The target was 4-hydroxybenzoyl-CoA thioesterase from Clostridia.

Target sequence: MISESKIIVRYQETDQMGIAHHSVYPVWFEVARTDFIKKLGITYSEIEKMGVMLPLTEVTCKYYKGTRYEDELTVTARVLSVSPSRMTFGYQVFLPGEKRPVSEGTTSHGFVDSGTFRAMNLKKRFPKLYQDLFDSIELRDAGG

Starting minibinder: GEGVKYELVITPNLRQYLIEKEPSGGITETMGPDLKPEQEKEFRALLKEIENAPLEEKIRRVVAFRSEVQEEFEKELDEVDNNKENQ

In silico complex, binder last:
């Protein structure tokens, strides 16, 4: 499963030269991640009501080409891995008509009980949600 | 390696971004884990302690703090993943 989110680069997201700040890409990743979860048939707010928090353990972002004010971006999200305690999303950012991404990144999240602030076993506590995340993972050819 | 340039950005909500510019022109940005309330208090105290320190010392101290928090969180997650129900 791969979600696609449309993003228009805003003026306030750019420097004096109209180039998007690197710090906004994780925010665009969050938009894409939220859309991915909706594509699974659940919302972040529903997950929170279940008592599950998804604190970030790491964000990575690599920039190949800058983006500019009013660029129309496609941001993709997919699940790269999931275990009972954590998961990782992958993202790519595209300009219109370009086959290569201008940016790629990952976010890693722990599964945490909102009442205790302790790691939880998602596979045991919410087996359907865990299985849906696991089944969303697309297989790729080994690159070498 | 050598030639990598670093920048540290700390936001008002205490997120720490380490920005690395590779010699190839690629830019890599990493953010450390979200902090628990007690860790936020510790981090604010650290920032006050190093307020007038040289930039290199600020980077070293902040990176050390974020690594410690990361290791603690990863140990907790690993315990969940490594808890074998068949044992």
């Amino acid at each position: 499963m791969i979600s696609e989110s449309k993003i228009i680069v805003r003026y306030q997201e750019t420097d004096q030269m109209g180039i998007a700040h690197h710090s906004v890409y994780p925010v665009w990743f969050e938009v894409a991640r939220t859309d991915f979860i909706k594509k699974l048939g659940i919302t972040y707010s529903e997950i929170e009501k279940m008592g599950v928090m998804l604190p970030l353990t790491e964000v990575t972002c690599k920039y190949y080409k800058g983006t500019r004010y009013e660029d129309e971006l496609t941001v993709t999200a997919r699940v790269l891995s999931v275990s009972p305690s954590r998961m990782t999303f992958g993202y790519q950012v595209f300009l219109p008509g370009e086959k290569r991404p201008v940016s790629e990144g990952t976010t890693s999240h722990g599964f945490v009980d909102s009442g205790t602030f302790r790691a939880m076993n998602l596979k045991k506590r919410f087996p359907k949600l865990y299985q849906d995340l696991f089944d969303s993972i697309e297989l790729r050819d080994a690159g070498g | 390696g050598e030639g990598v340039k670093y920048e540290l950005v700390i936001t008002p909500n205490l997120r720490q971004y380490l920005i690395e510019k590779e010699p190839s022109g690629g830019i890599t940005e990493t953010m450390g884990p979200d902090l628990k309330p007690e860790q936020e208090k510790e981090f604010r105290a650290l920032l006050k302690e190093i307020e007038n320190a040289p930039l290199e010392e600020k980077i070293r101290r902040v990176v050390a703090f974020r690594s410690e928090v990361q290791e603690e969180f990863e140990k907790e997650l690993d315990e969940v993943d490594n808890n074998k129900e068949n044992q």

Every structure and every effect on binding described here was computed, and none was measured at the bench.

The first candidate combined L77I and E85Y. The binder's L77, in helix 2, rested against target S85, R86 and G110, while its loop residue E85 formed a salt bridge with target K124. Predicted binding was far worse than that of the starting parent sequence, which was kept. No reliable pose emerged, so neither mutation could be singled out, although a β-branched isoleucine generally suits a helix less well than leucine.

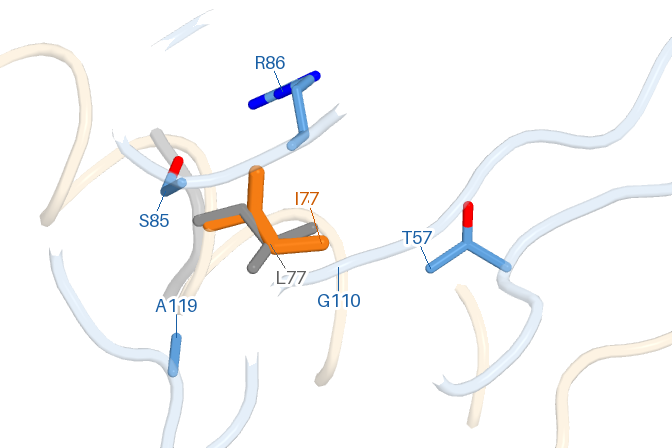
L77I near target S85, R86 and G110, with the old side chain in gray, the new one in orange and target residues in blue. Only one of the repeated predictions is pictured each time, with dashes for its possible hydrogen bonds; the discussion ignores those that don't recur across predictions.

Q70K changed a helix 2 glutamine that hydrogen-bonded to the backbone of target T57. The computed outcome was an improvement, and Q70K entered the parent sequence. The lysine formed a salt bridge with target E58, a charge pairing that probably explained the gain in this background.

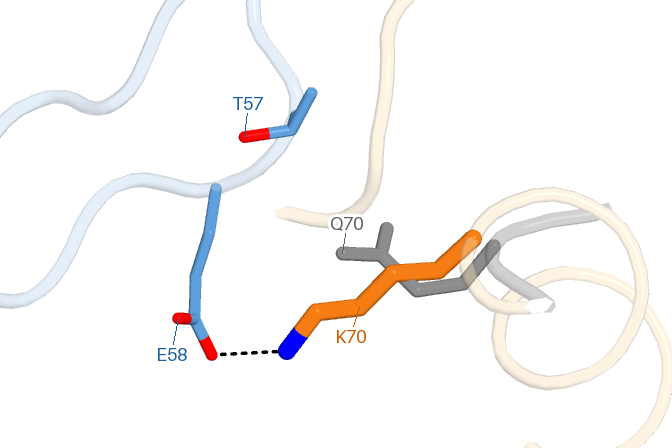
Q70K beside target T57 and E58.

D34W replaced a loop aspartate that lay against target P55 and L56 and hydrogen-bonded to the L56 backbone. With tryptophan present, the binder's modelled grip held steady, and D34 stayed. The ring reached target M53, P55 and F117, and the main-chain bond to L56 survived. The added nonpolar contact may have merely offset the lost side-chain hydrogen bond.

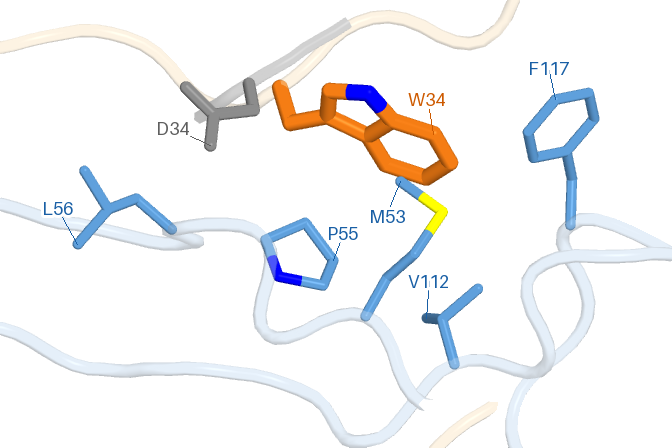
D34W among target M53, P55, L56 and F117.

Next came I27V and M31G in strand 3, which paired backbone to backbone with a target strand. I27 touched target H22 and Y63, and M31 touched L56 and V59. The candidate was predicted to be strongly affinity-enhancing, and both mutations were carried forward. V27 kept the same partners, while G31 retained just the backbone bond to V59. Elsewhere, binder Y17, I19 and K70 settled against target V59, H22 and E58, respectively. Removing bulk plausibly let the binder's sheet sit closer, though the two mutations were not tested separately.

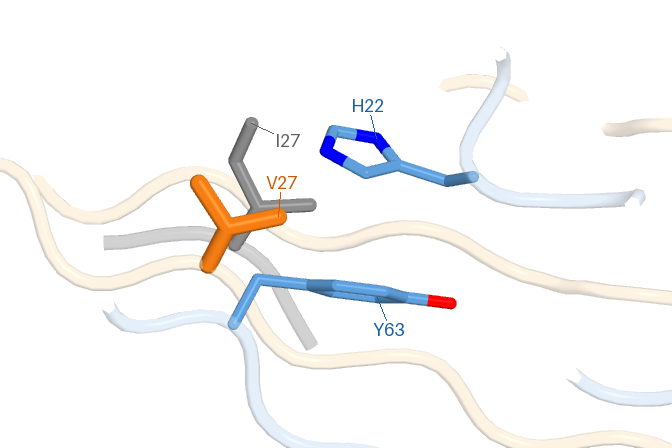
I27V next to target H22 and Y63.

G31M and F73M then restored the strand 3 methionine and replaced a helix 2 ring that covered target P55, T57, G110 and V112. Modelled binding was much worse than that of the parent sequence, so both were dropped. M31 regained L56 and V59, but binder Y17, I19 and N86 lost contact with target V59, H22 and N121, and M73 reached only V112. Methionine 31 may have propped the sheet away from the target again.

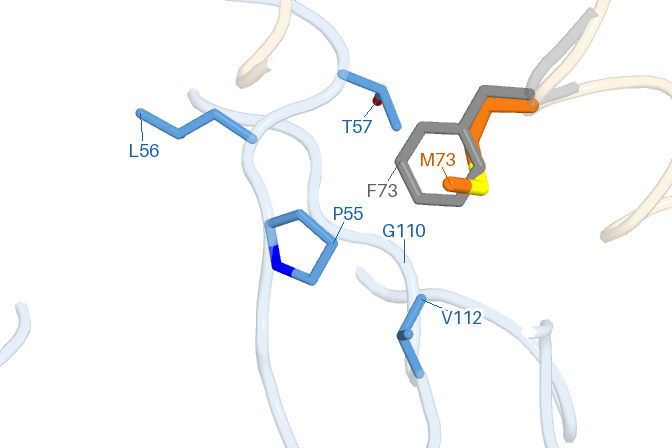
F73M with target P55, T57, G110 and V112.

Another candidate paired E29L with E71K. In strand 3, E29 touched target H22 and hydrogen-bonded to Y63, whereas E71 in helix 2 had no lasting partner. The predicted result was better binding, and both joined the parent sequence. L29 nestled against target P26, C61 and Y63, keeping its backbone bond to C61. Binder Y17 traded target V59 for S23, and K36 gained a hydrogen bond to the backbone of target F117. Leucine probably suited this largely nonpolar patch, but a longer-range charge effect from K71, still without a steady contact, could not be excluded.

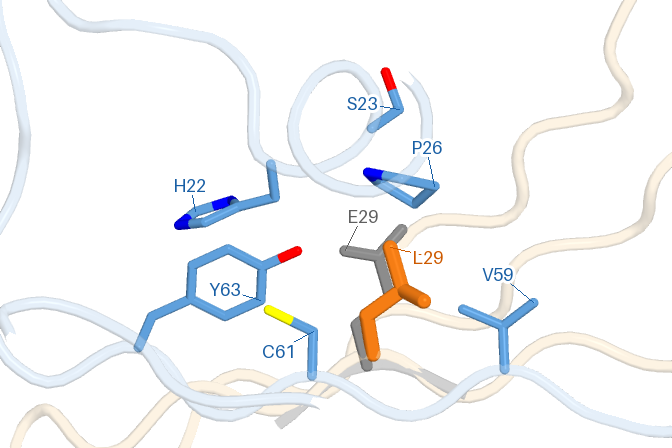
E29L amid target H22, P26, C61 and Y63.

E76A and V80I both fell in helix 2. E76 formed a salt bridge with target R118 and a hydrogen bond to the A119 backbone, and V80 touched S85, A119 and N121. With this pair, the computed hold neither tightened nor loosened, and the parent sequence stood. I80 additionally reached target P84 and M120, perhaps compensating for an alanine that only grazed A119.

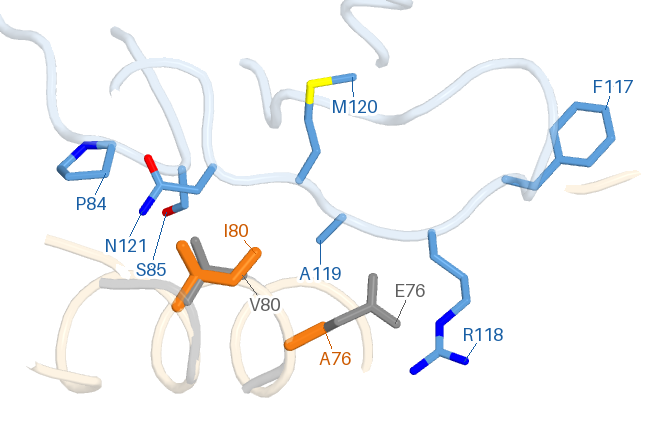
V80I and E76A near target P84, R118, A119 and M120.

D34E and E85M altered two loop residues, the aspartate on target P55 and L56 and a glutamate whose backbone bonded to target K124. The prediction classed this candidate as affinity-preserving, and it was not adopted. E34 reproduced the aspartate's contacts, while M85 only brushed target R118 and A119, suggesting that the K124 bond mattered little.

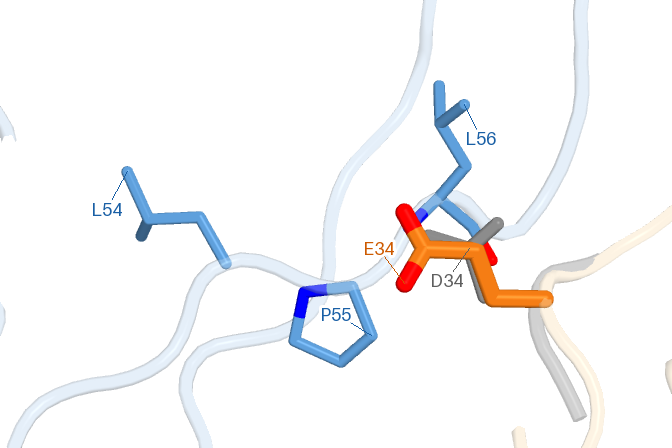
D34E alongside target L54, P55 and L56.

Y17M replaced a strand 2 tyrosine lying on target S23 and P26. Predicted binding was on par with that of the parent sequence, so tyrosine remained. Methionine kept only S23, which implied that the ring's contact with P26 was dispensable.

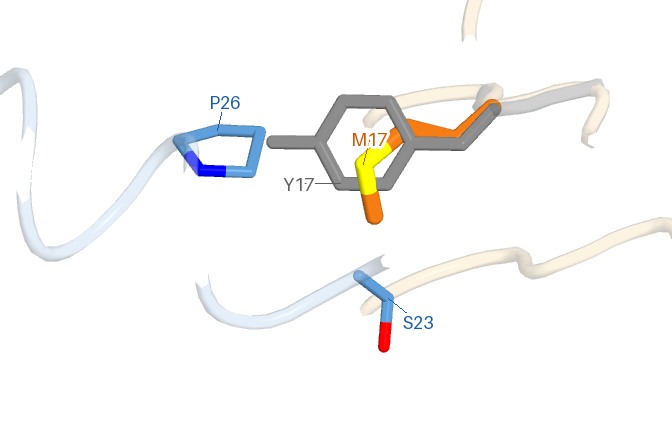
Y17M facing target S23 and P26.

K70L and L77K exchanged residue types within helix 2, where K70 paired with target E58 and L77 sat on S85, R86 and G110. The computed outcome was a steep decline, and the pair was discarded. L70 had no stable contact, and K77 lost G110 and put a positive charge beside target R86. Repulsion and poorer packing there seemed the likely cause, despite a new salt bridge from binder E74 to R86.

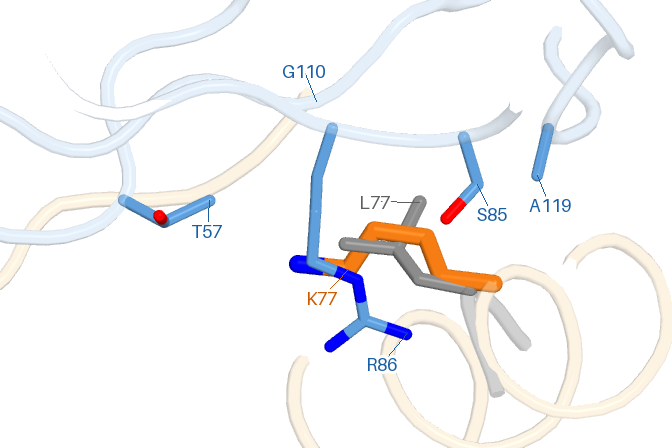
L77K close to target S85, R86 and G110.

F73Y added a hydroxyl to the ring on target P55, T57, G110 and V112, and V80I enlarged the valine on S85, A119 and N121. With both in place, the binder's hold was expected to stay about the same, and neither was kept. Y73 retained only P55 and T57, while I80 again added P84 and M120, so losses and gains may have cancelled.

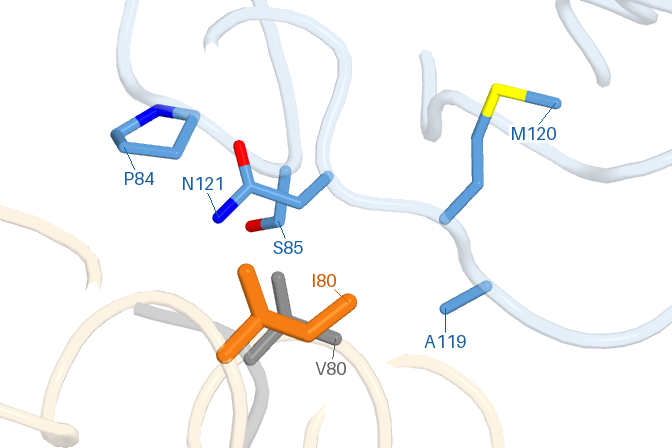
V80I among target P84, S85, A119, M120 and N121.

K70Q and E76A removed the helix 2 charges that paired with target E58 and R118. This candidate was modelled as affinity-preserving, leaving the parent sequence unchanged. Q70 only skimmed T57 and E58, and A76 scarcely reached A119. Given the earlier benefit of Q70K, the contacts did not explain this tolerance.

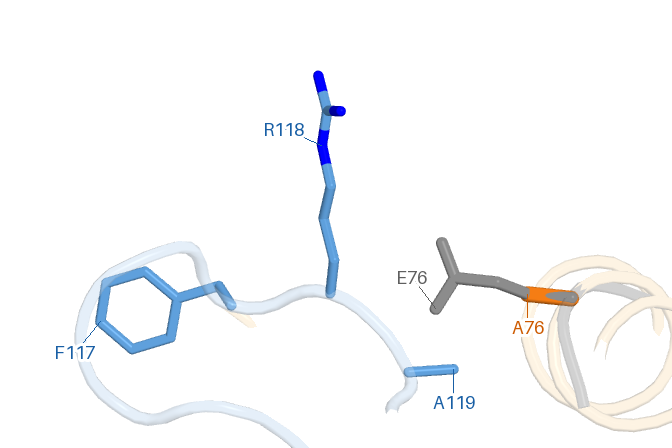
E76A near target F117, R118 and A119.

P33V changed a loop proline resting on target T57, and F73M again replaced the ring spanning P55, T57, G110 and V112. Computed binding was comparable to that of the parent sequence, which was retained. V33 still touched T57, and M73 touched only V112. That pointed toward G31M as the main liability in the earlier pairing with F73M, although the backgrounds differed.

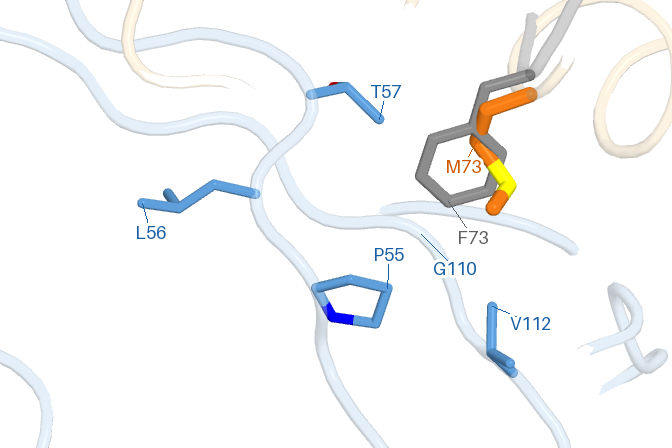
F73M beside target P55, T57, G110 and V112.

E85D and N86L lay in the binder's tail, where the E85 backbone bonded to target K124 and N86 leaned on N121. The predicted outcome was essentially no change, and they were left out. Neither new residue made a lasting contact, so the tail appeared to contribute little.

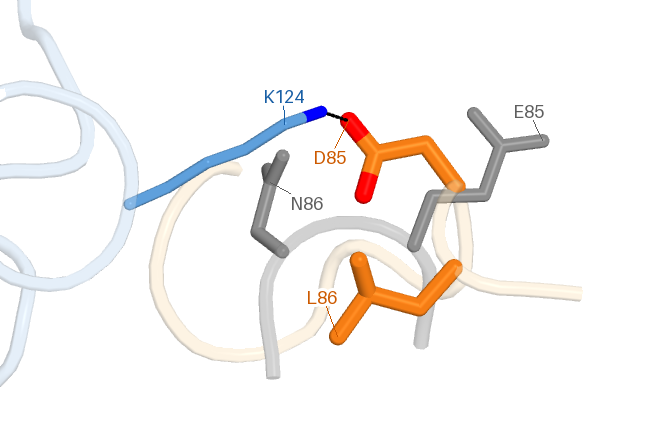
N86L and E85D near target K124, with the old binder laid onto the new pose.

K70L and E76V put nonpolar side chains in place of the partners of target E58 and R118. With these present, the modelled grip held, and the parent sequence stayed. L70 lay against T57 and E58, while V76 hardly met A119. Both salt bridges again looked expendable, making L77K the likelier culprit in the earlier decline with K70L.

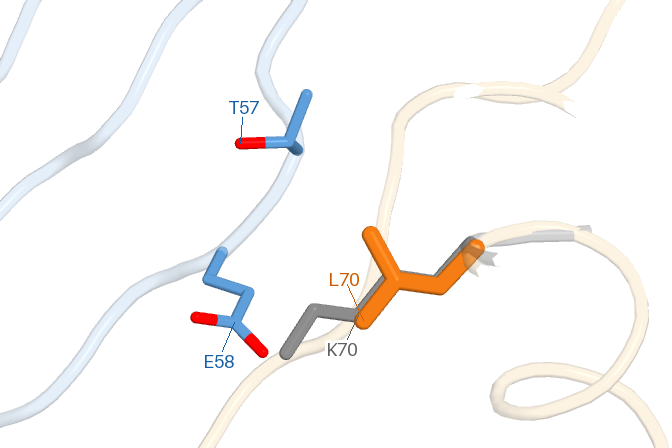
K70L next to target T57 and E58.

R15E reversed the charge of a strand 2 arginine that touched target L56 and sat near the likewise positive R33, and K36N replaced the loop lysine bonded to the F117 backbone. The candidate was predicted to preserve affinity and was not taken up. Neither new residue engaged the target steadily, and relief of repulsion may have balanced the lost contacts.

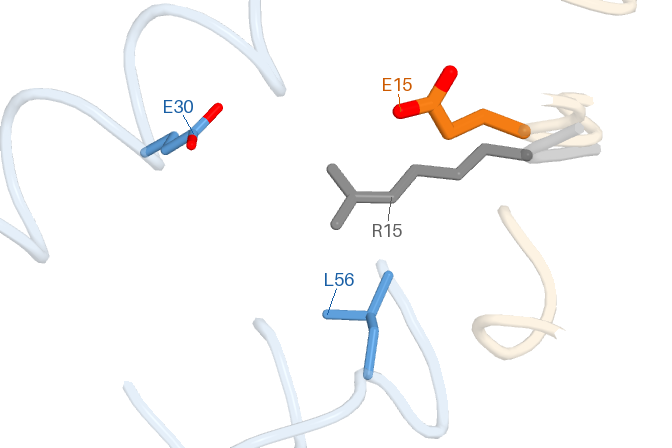
R15E with target E30 and L56.

The best design overall carried I27V, E29L, M31G, Q70K and E71K, and its predicted binding was far better than that of the start.

Final sequence: GEGVKYELVITPNLRQYLIEKEPSGGVTLTGGPDLKPEQEKEFRALLKEIENAPLEEKIRRVVAFRSEVKKEFEKELDEVDNNKENQ

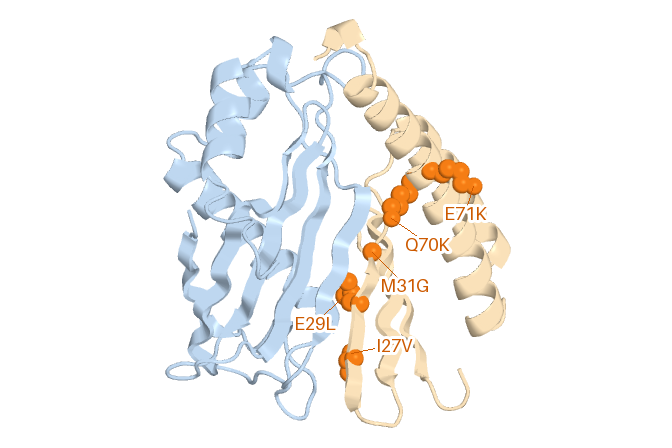
The whole final complex, with the target in pale blue, the binder in pale orange and side chains that differ from the start as orange spheres.

For this target, the predictions favored a binder strand paired with the backbone of V59, C61 and Y63. That strand did best with valine at 27 against target H22 and Y63, leucine at 29 on the patch around P26, and glycine at 31, though each arrived with a second mutation. Binder position 34 extended the backbone pairing to target L56 and accepted aspartate, glutamate or tryptophan.

In helix 2, the predictions favored keeping leucine at 77 against target S85, R86 and G110. The neighboring acids D78 and D81 paired with target R86 but were never varied. Lysine at 70 helped early and was replaceable later, and positions 73, 76 and 80 and the tail tolerated substitutions. The mutations to avoid, all inferred from double mutants, were methionine at 31 and a positive or β-branched side chain at 77.